The target was a NIPSNAP protein from Bradyrhizobium, represented by this sequence: MPAVVMQFVSHPRPGSDLATVLQLAKDGAALWRKHGADVSYWSVIGGEVGNYAFVARFDSVEAYGRTLASLGADPAFVEFQAKRLKAGQSDWVRSNVSIQVDL

The starting binder was a nanobody, numbered sequentially like the target: EVQLVESGGGLVQAGGSLRLFCAASGFTIFFYNMAWLRQAPGKRREWVATIGLMMDTKYADSVKDRFTISRDNAKNTVSLQMNSLKPEDTAIYFCARVDNGGSSPERLDYTYWGQGTQVTVSS

Structure prediction before any mutation:
């Protein structure tokens, strides 16, 4: 089954606190991992320099769908999303989900 | 065929609340950012809110803290909870699919949107 990668790109706002940005990313990663995602976090050093990418990998489209369903039902995730929005540390730039193409 | 069908509009007094619903068919929403737009009589269609793949959200300044966008991927629906409604919120509200992965109103690309649902807020 082809792997799936979800990518969430953000940019810290002027005056943001990097320690807070990183802590929110750690908290988000813990919740995604609790629900089965393989998470990594990337600082963009070329192209759109200054952006960060939160990346979640799944073994299949079905695994991706199950994680979205269980996160959406988790009160801790709902609370985290409210906290992240209130903290106002970063702007959401774009999101994509990709499926692996076999070469 | 891709379809988006809005419902839940109506007449409400200022200070009141409404919840709009958007039912999607012909595609699954969990691959897309989804948005609400609105158009008042004689005005351009304007962006209201976007919800992303991670259930992250973004709101126009005019509705921030009053409106809440949500998605139910299992039911293939998007909702907009509208609280503390004002006469200025009177418009036709459209559900839209975002086709370029963007979140910012100036960069959103909407290929599909519904016929809309009328919201009228009286003084």
């Amino acid at each position: 089954m082809p792997a799936v990668v979800m990518q969430f790109v953000s940019h810290p706002r002027p005056g943001s606190d990097l320690a807070t940005v990183l802590q929110l990313a750690k908290d988000g990663a813990a919740l995604w991992r609790k629900h089965g995602a393989d998470v990594s976090y990337w600082s963009v050093i070329g192209g759109e320099v200054g952006n960060y990418a939160f990346v979640a990998r799944f073994d299949s489209v079905e695994a991706y769908g199950r994680t979205l369903a269980s996160l959406g039902a988790d009160p801790a995730f709902v609370e985290f999303q409210a906290k992240r929005l209130k903290a106002g540390q970063s702007d959401w730039v774009r999101s994509n989900v990709s499926i692996q193409v076999d070469l | 065929e891709v379809q988006l069908v809005e419902s839940g509009g109506g007449l409400v007094q200022a200070g009141g609340s409404l919840r709009l619903f958007c039912a999607a068919s012909g595609f699954t929403i969990f691959f897309y950012n989804m948005a609400w737009l609105r158009q008042a009589p004689g005005k351009r269609r304007e962006w209201v809110a976007t919800i992303g793949l991670m259930m992250d959200t973004k709101y126009a300044d005019s509705v921030k803290d009053r409106f809440t966008i949500s998605r139910d991927n299992a039911k293939n629906t998007v909702s907009l909870q509208m609280n503390s409604l004002k006469p200025e919120d009177t418009a036709i509200y459209f559900c839209a699919r975002v086709d370029n992965g963007g979140s910012s109103p100036e960069r959103l690309d909407y290929t599909y949107w519904g016929q809309g649902t009328q919201v009228t807020v009286s003084s």

All structures and binding changes were computational predictions, and none was measured in the laboratory.

In the Gly102Arg variant, predicted recognition of the target was about equal to that of the starting design, which remained the template (the best design so far). In the binder's CDR3 loop, glycine grazed target Val93, and the much longer arginine only brushed Val93 and Arg94.

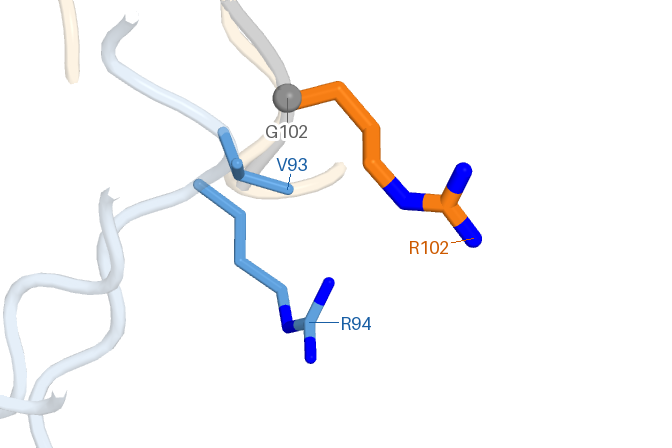
Gly102Arg beside target Val93 and Arg94, with the old residue gray, the new one orange and the target blue. Throughout, dashed lines are the polar contacts of just the one model drawn; the text follows the consensus of the predictions, so the two can differ.

For the Leu53Thr variant, predicted affinity fell relative to the template. Leu53 in CDR2 lay against target strand residues Ser95, Asn96 and Val97, whereas threonine scarcely reached Ser95. The shorter, more polar side chain probably left this surface poorly covered.

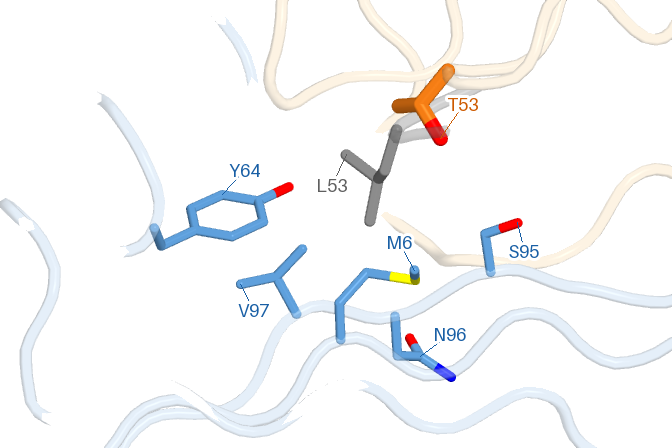
Leu53Thr with target Ser95, Asn96 and Val97.

Candidate 3, Met54Ala: modelled binding deteriorated versus the template. The CDR2 methionine contacted target Met6, Phe8, Trp32 and Phe54, and its backbone hydrogen-bonded to Gln81. Alanine kept only the Trp32 contact, and CDR3 lost hydrogen bonds to target Trp92 and Ser95, suggesting a wider loosening.

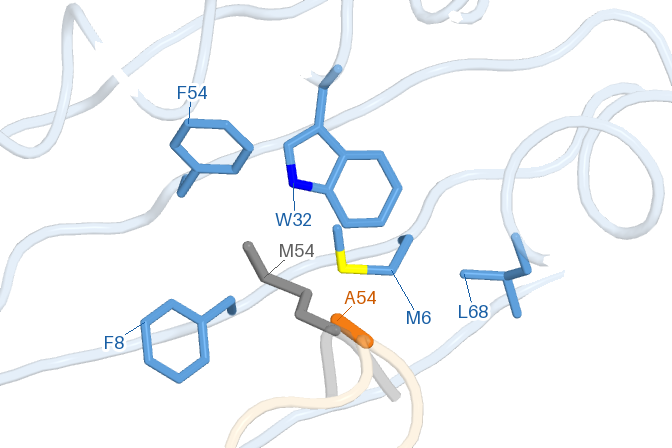
Met54Ala among target Met6, Phe8, Trp32 and Phe54.

Once Leu53Ile was made, the binder was predicted to grip about as tightly as the template, which was retained. Isoleucine covered the same target residues, Ser95 to Val97, consistent with its similar size and hydrophobicity.

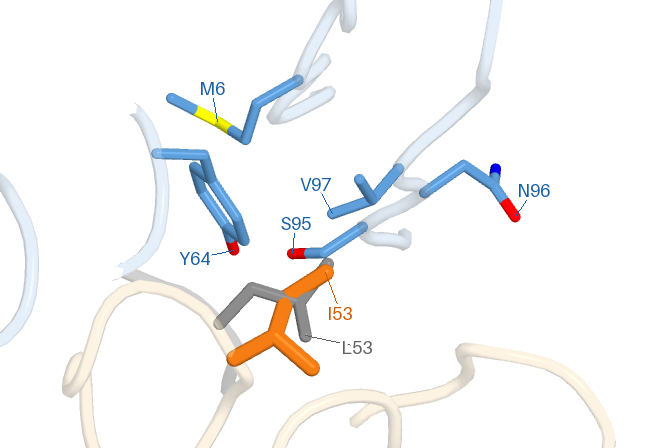
Leu53Ile with target Ser95, Asn96 and Val97.

In the Gly52Asn+Met55Phe variant, the computed interaction was strengthened, and this candidate became the template. In CDR2, Asn52 rested on target Trp92, which glycine had only skimmed. Phe55 kept methionine's contact with target Phe77, exchanged Gly72 for Leu68 and Gln81, and formed a backbone hydrogen bond to Gln81. Binder Asn33 gained a hydrogen bond to target Ser95, and binder Asp56 left target Trp92 for a salt bridge with Arg84. Neither substitution was tested alone here.

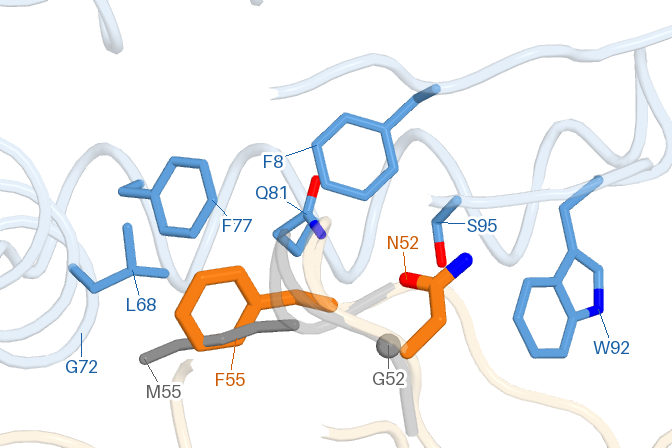
Gly52Asn+Met55Phe with target Leu68, Phe77, Gln81 and Trp92.

For this binder, Met54Gly helped predicted binding and was carried forward. Glycine gave up packing against target Phe8, Trp32 and Phe54 but kept the backbone bond to Gln81. Meanwhile, binder Asn52 reached target Ser95, and binder Asp56 and Lys58 made new contacts with target Trp92. Since alanine had been unfavorable earlier, the effect of removing methionine may have depended on the altered neighbors or on glycine's flexibility.

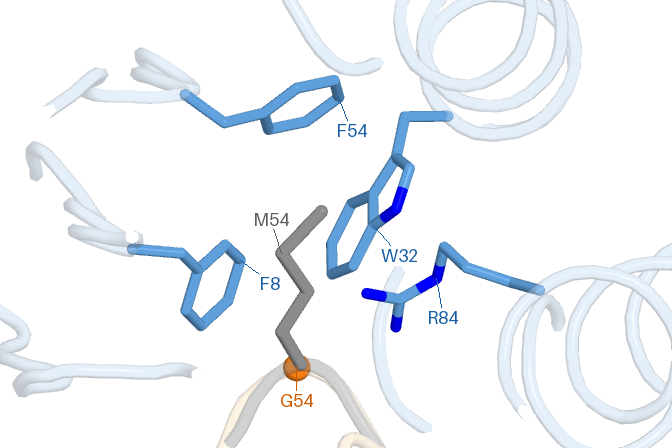
Met54Gly with target Phe8, Trp32, Phe54 and Arg84.

In the Phe30Ser variant, modelled recognition roughly matched that of the template, so Phe30 stayed. Serine in this CDR1 position lost packing against target Tyr64 and Gly65 but kept the Leu68 contact and the backbone hydrogen bond to Tyr64. The ring therefore appeared dispensable.

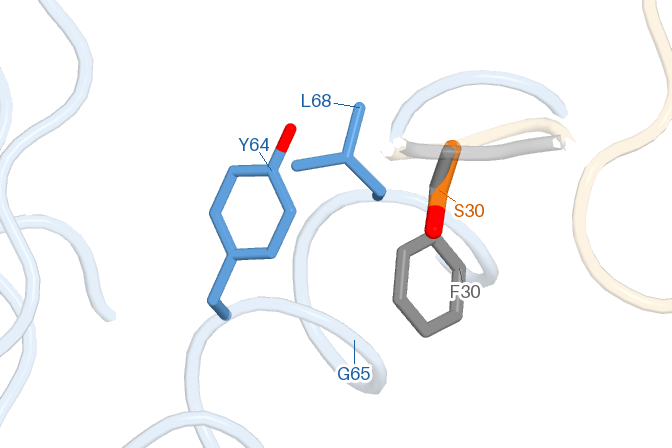
Phe30Ser beside target Tyr64, Gly65 and Leu68.

For the Leu53Ile+Gly54Ala+Thr57Val variant, predicted affinity rose, and all three CDR2 substitutions entered the template. Ile53 traded target Phe8 for Met6 while still covering Ser95 to Val97. The methyl group of Ala54 met target Met6 and Phe8, and Val57 settled against target Leu85, which threonine had only brushed. Better hydrophobic packing was a plausible cause, although no single substitution could be credited.

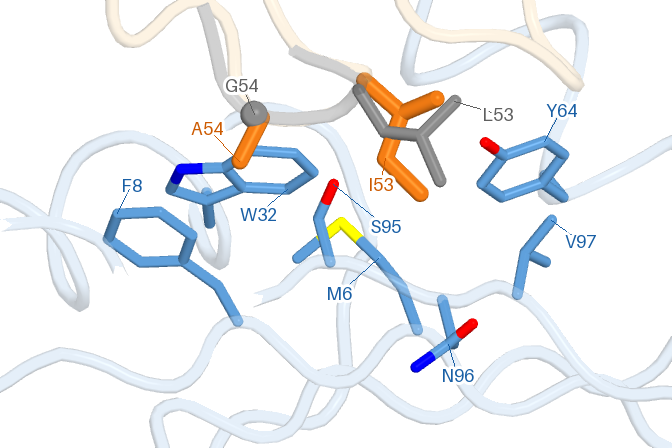
Leu53Ile and Gly54Ala with target Met6, Phe8 and Ser95 to Val97.

Candidate 9, Leu108Ser: computed binding held steady, and the template was unchanged. Neither side chain at this CDR3 position made lasting contact with the target.

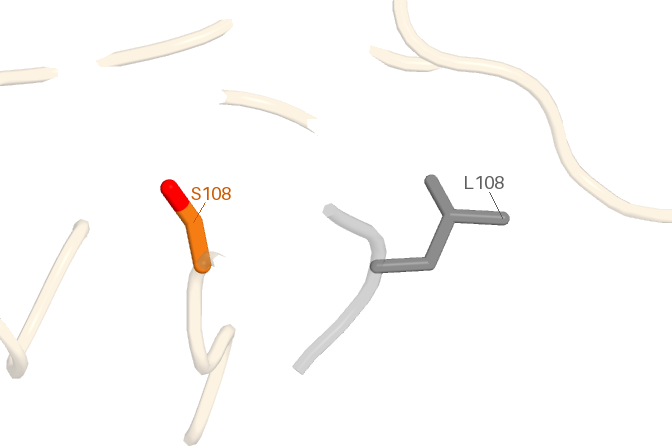
Leu108Ser, with the old binder laid onto the new pose and no target residue close enough to draw.

With Tyr110Ile in place, the binder was expected to hold the target about as tightly as the template did, and the substitution was not adopted. This CDR3 position also lacked a persistent target contact before and after.

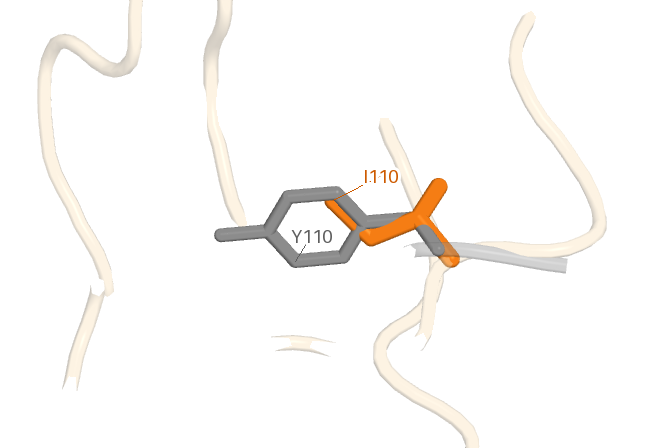
Tyr110Ile, with no target residue close enough to draw.

In the Ile53His variant, the predicted interaction was greatly weakened. Histidine kept isoleucine's packing partners and added hydrogen bonds to target Ser95 and the Asn96 backbone. However, binder Asn33 and Asn52 both lost their contacts with Ser95. The polar ring may have disrupted this arrangement and been costly to bury.

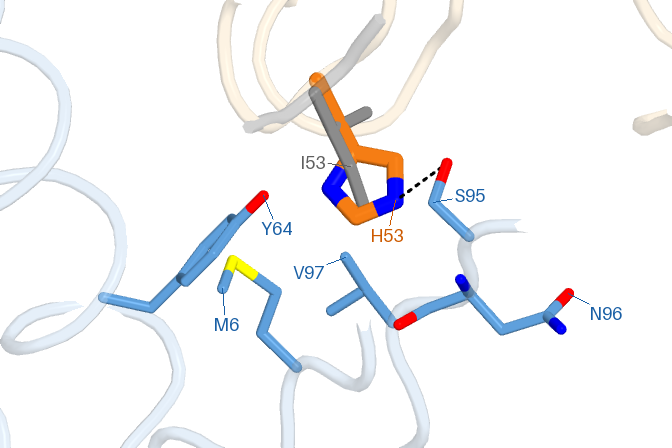
Ile53His with target Met6, Ser95, Asn96 and Val97.

For this binder, Asp56Ser+Val57Leu hindered modelled binding. Serine replaced the salt bridge to target Arg84 with a hydrogen bond and gained contact with Trp92, while leucine only grazed target Leu85, where valine had packed. The lost charge pairing, the poorer fit or both could have been responsible.

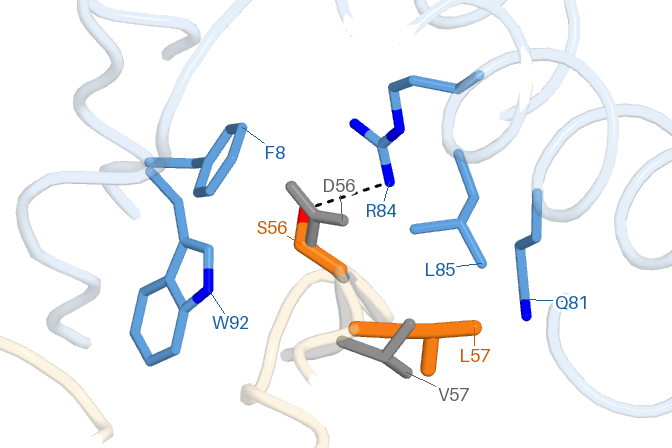
Asp56Ser+Val57Leu with target Phe8, Arg84, Leu85 and Trp92.

In the Phe30Tyr+Asn52Asp+Phe55Val variant, predicted recognition was far poorer than in the template. Tyr30 reproduced the contacts of phenylalanine. Asp52 hydrogen-bonded to target Trp92 and Ser95 but left Phe8, and binder Asn33 lost its bond to Ser95. Phe55 had spanned target helix residues Leu68, Leu71, Gly72, Phe77 and Gln81, whereas valine packed against Phe77 alone. The two CDR2 substitutions were thus the likelier causes.

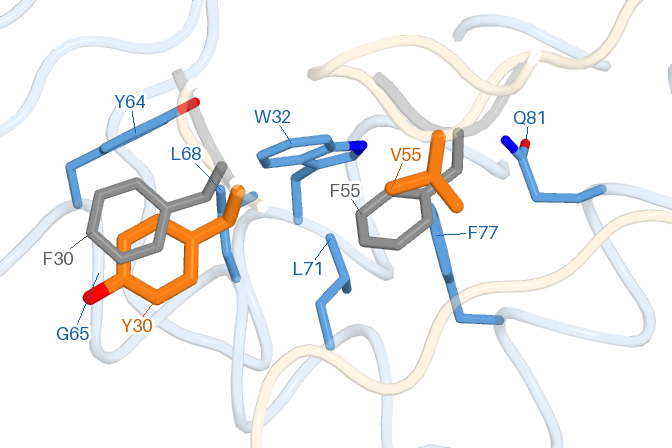
Phe30Tyr and Phe55Val with target Tyr64, Leu68, Leu71, Phe77 and Gln81.

For the Gly102Arg+Tyr110Ile variant, computed affinity stayed level, and the template was kept. Arg102 only skimmed target Trp92 and Val93, and Ile110 made no stable contact, in keeping with the neutral result of each substitution alone.

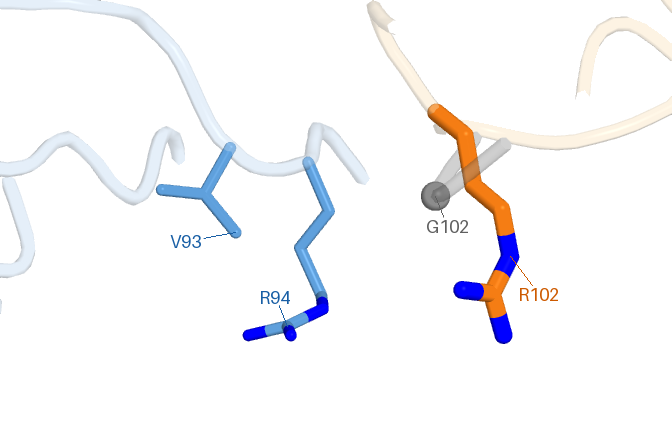
Gly102Arg near target Val93 and Arg94.

Candidate 15, Phe55Met: predicted binding deteriorated sharply versus the template. Methionine still reached target Leu68, Leu71, Gly72 and Phe77 and kept the backbone bond to Gln81, but no longer packed against that residue. Binder framework residue Asn73 also lost its hydrogen bond to the backbone of target Leu68. These modest changes only partly explained so large an effect; a rigid aromatic ring may have filled the site better than a flexible chain.

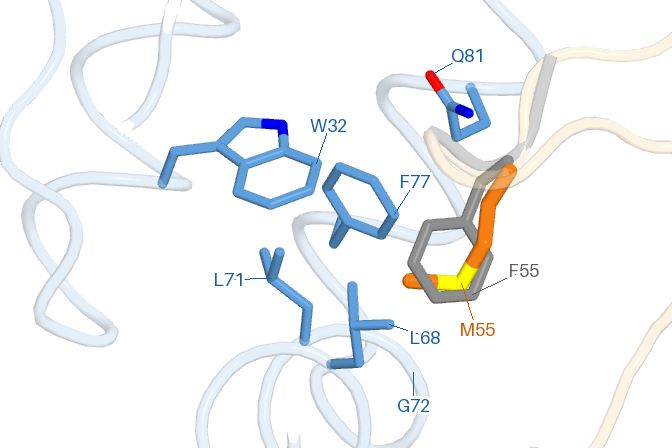
Phe55Met among target Leu68, Leu71, Gly72, Phe77 and Gln81.

Once Asn52Tyr was made, the binder was predicted to grip far more loosely than the template. Asparagine had contacted target Phe8, Trp92 and Ser95, but tyrosine kept only Trp92. Binder Asn33, Thr50 and Ile53 lost contacts with target Ser95, Trp92 and Met6, respectively, suggesting that the ring disturbed a closely fitted site.

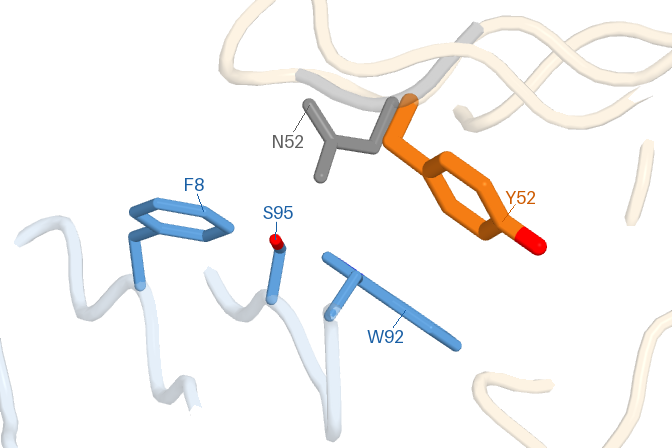
Asn52Tyr with target Phe8, Trp92 and Ser95.

In the Thr28Arg+Phe31Leu+Asn52Ser variant, the modelled interaction was greatly weakened. In CDR1, position 28 had no lasting target contact in either form, while Leu31 barely reached target Tyr64 and Val97, against which phenylalanine had rested. Ser52 retained only target Trp92, and binder Asn33 again lost its bond to target Ser95. Positions 31 and 52 were both plausible contributors, but their effects were not separated.

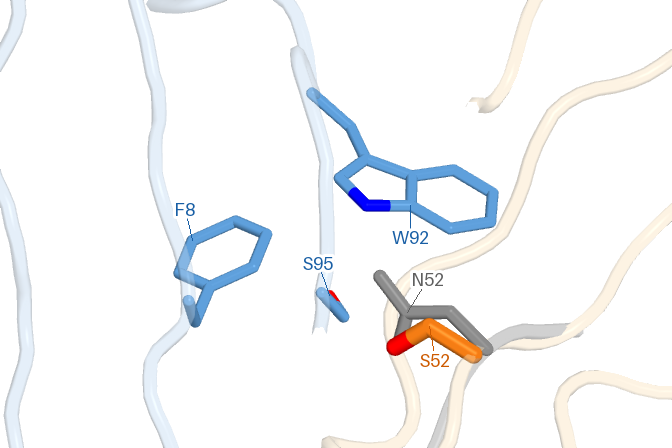
Asn52Ser with target Phe8, Trp92 and Ser95.

The best design overall was candidate 8, which carried Gly52Asn+Leu53Ile+Met54Ala+Met55Phe+Thr57Val relative to the start. It was predicted to bind far better than the starting nanobody, with a confidently modelled interface. Its sequence was: EVQLVESGGGLVQAGGSLRLFCAASGFTIFFYNMAWLRQAPGKRREWVATINIAFDVKYADSVKDRFTISRDNAKNTVSLQMNSLKPEDTAIYFCARVDNGGSSPERLDYTYWGQGTQVTVSS

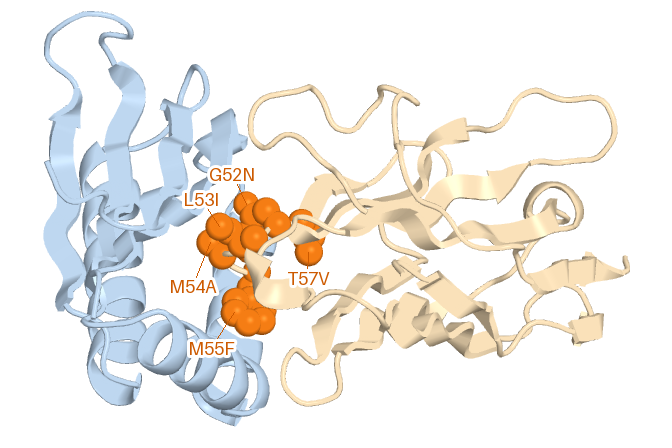
The final complex, with the target pale blue, the binder pale orange and the side chains that differ from the start as orange spheres.

The predictions favored an interface carried mainly by CDR2. At binder position 52 they favored asparagine, set among target Phe8, Trp92 and Ser95; every replacement also lost the bond between binder Asn33 and Ser95. Position 53 suited leucine or isoleucine along target Ser95 to Val97, and position 55 suited phenylalanine against the helical surface around target Leu68 and Phe77. With Asn52 and Phe55 present, a small residue was favored at 54, its backbone bonded to target Gln81. Binder Asp56 and Val57 were favored as a pair, matching the charge of target Arg84 and the hydrophobic side chain of Leu85. Outside CDR2, binder Phe31 covered target Tyr64 and Val97, while positions 30, 102, 108 and 110 tolerated the substitutions tried without gain.

The predictions disfavored threonine or histidine at binder position 53, tyrosine at 52, methionine at 55, and alanine at 54 in the otherwise unchanged starting loop. Aspartate or serine at 52, valine at 55, leucine at 31 and the Ser56 and Leu57 pair also appeared in poorer candidates, although each was tested only in combination.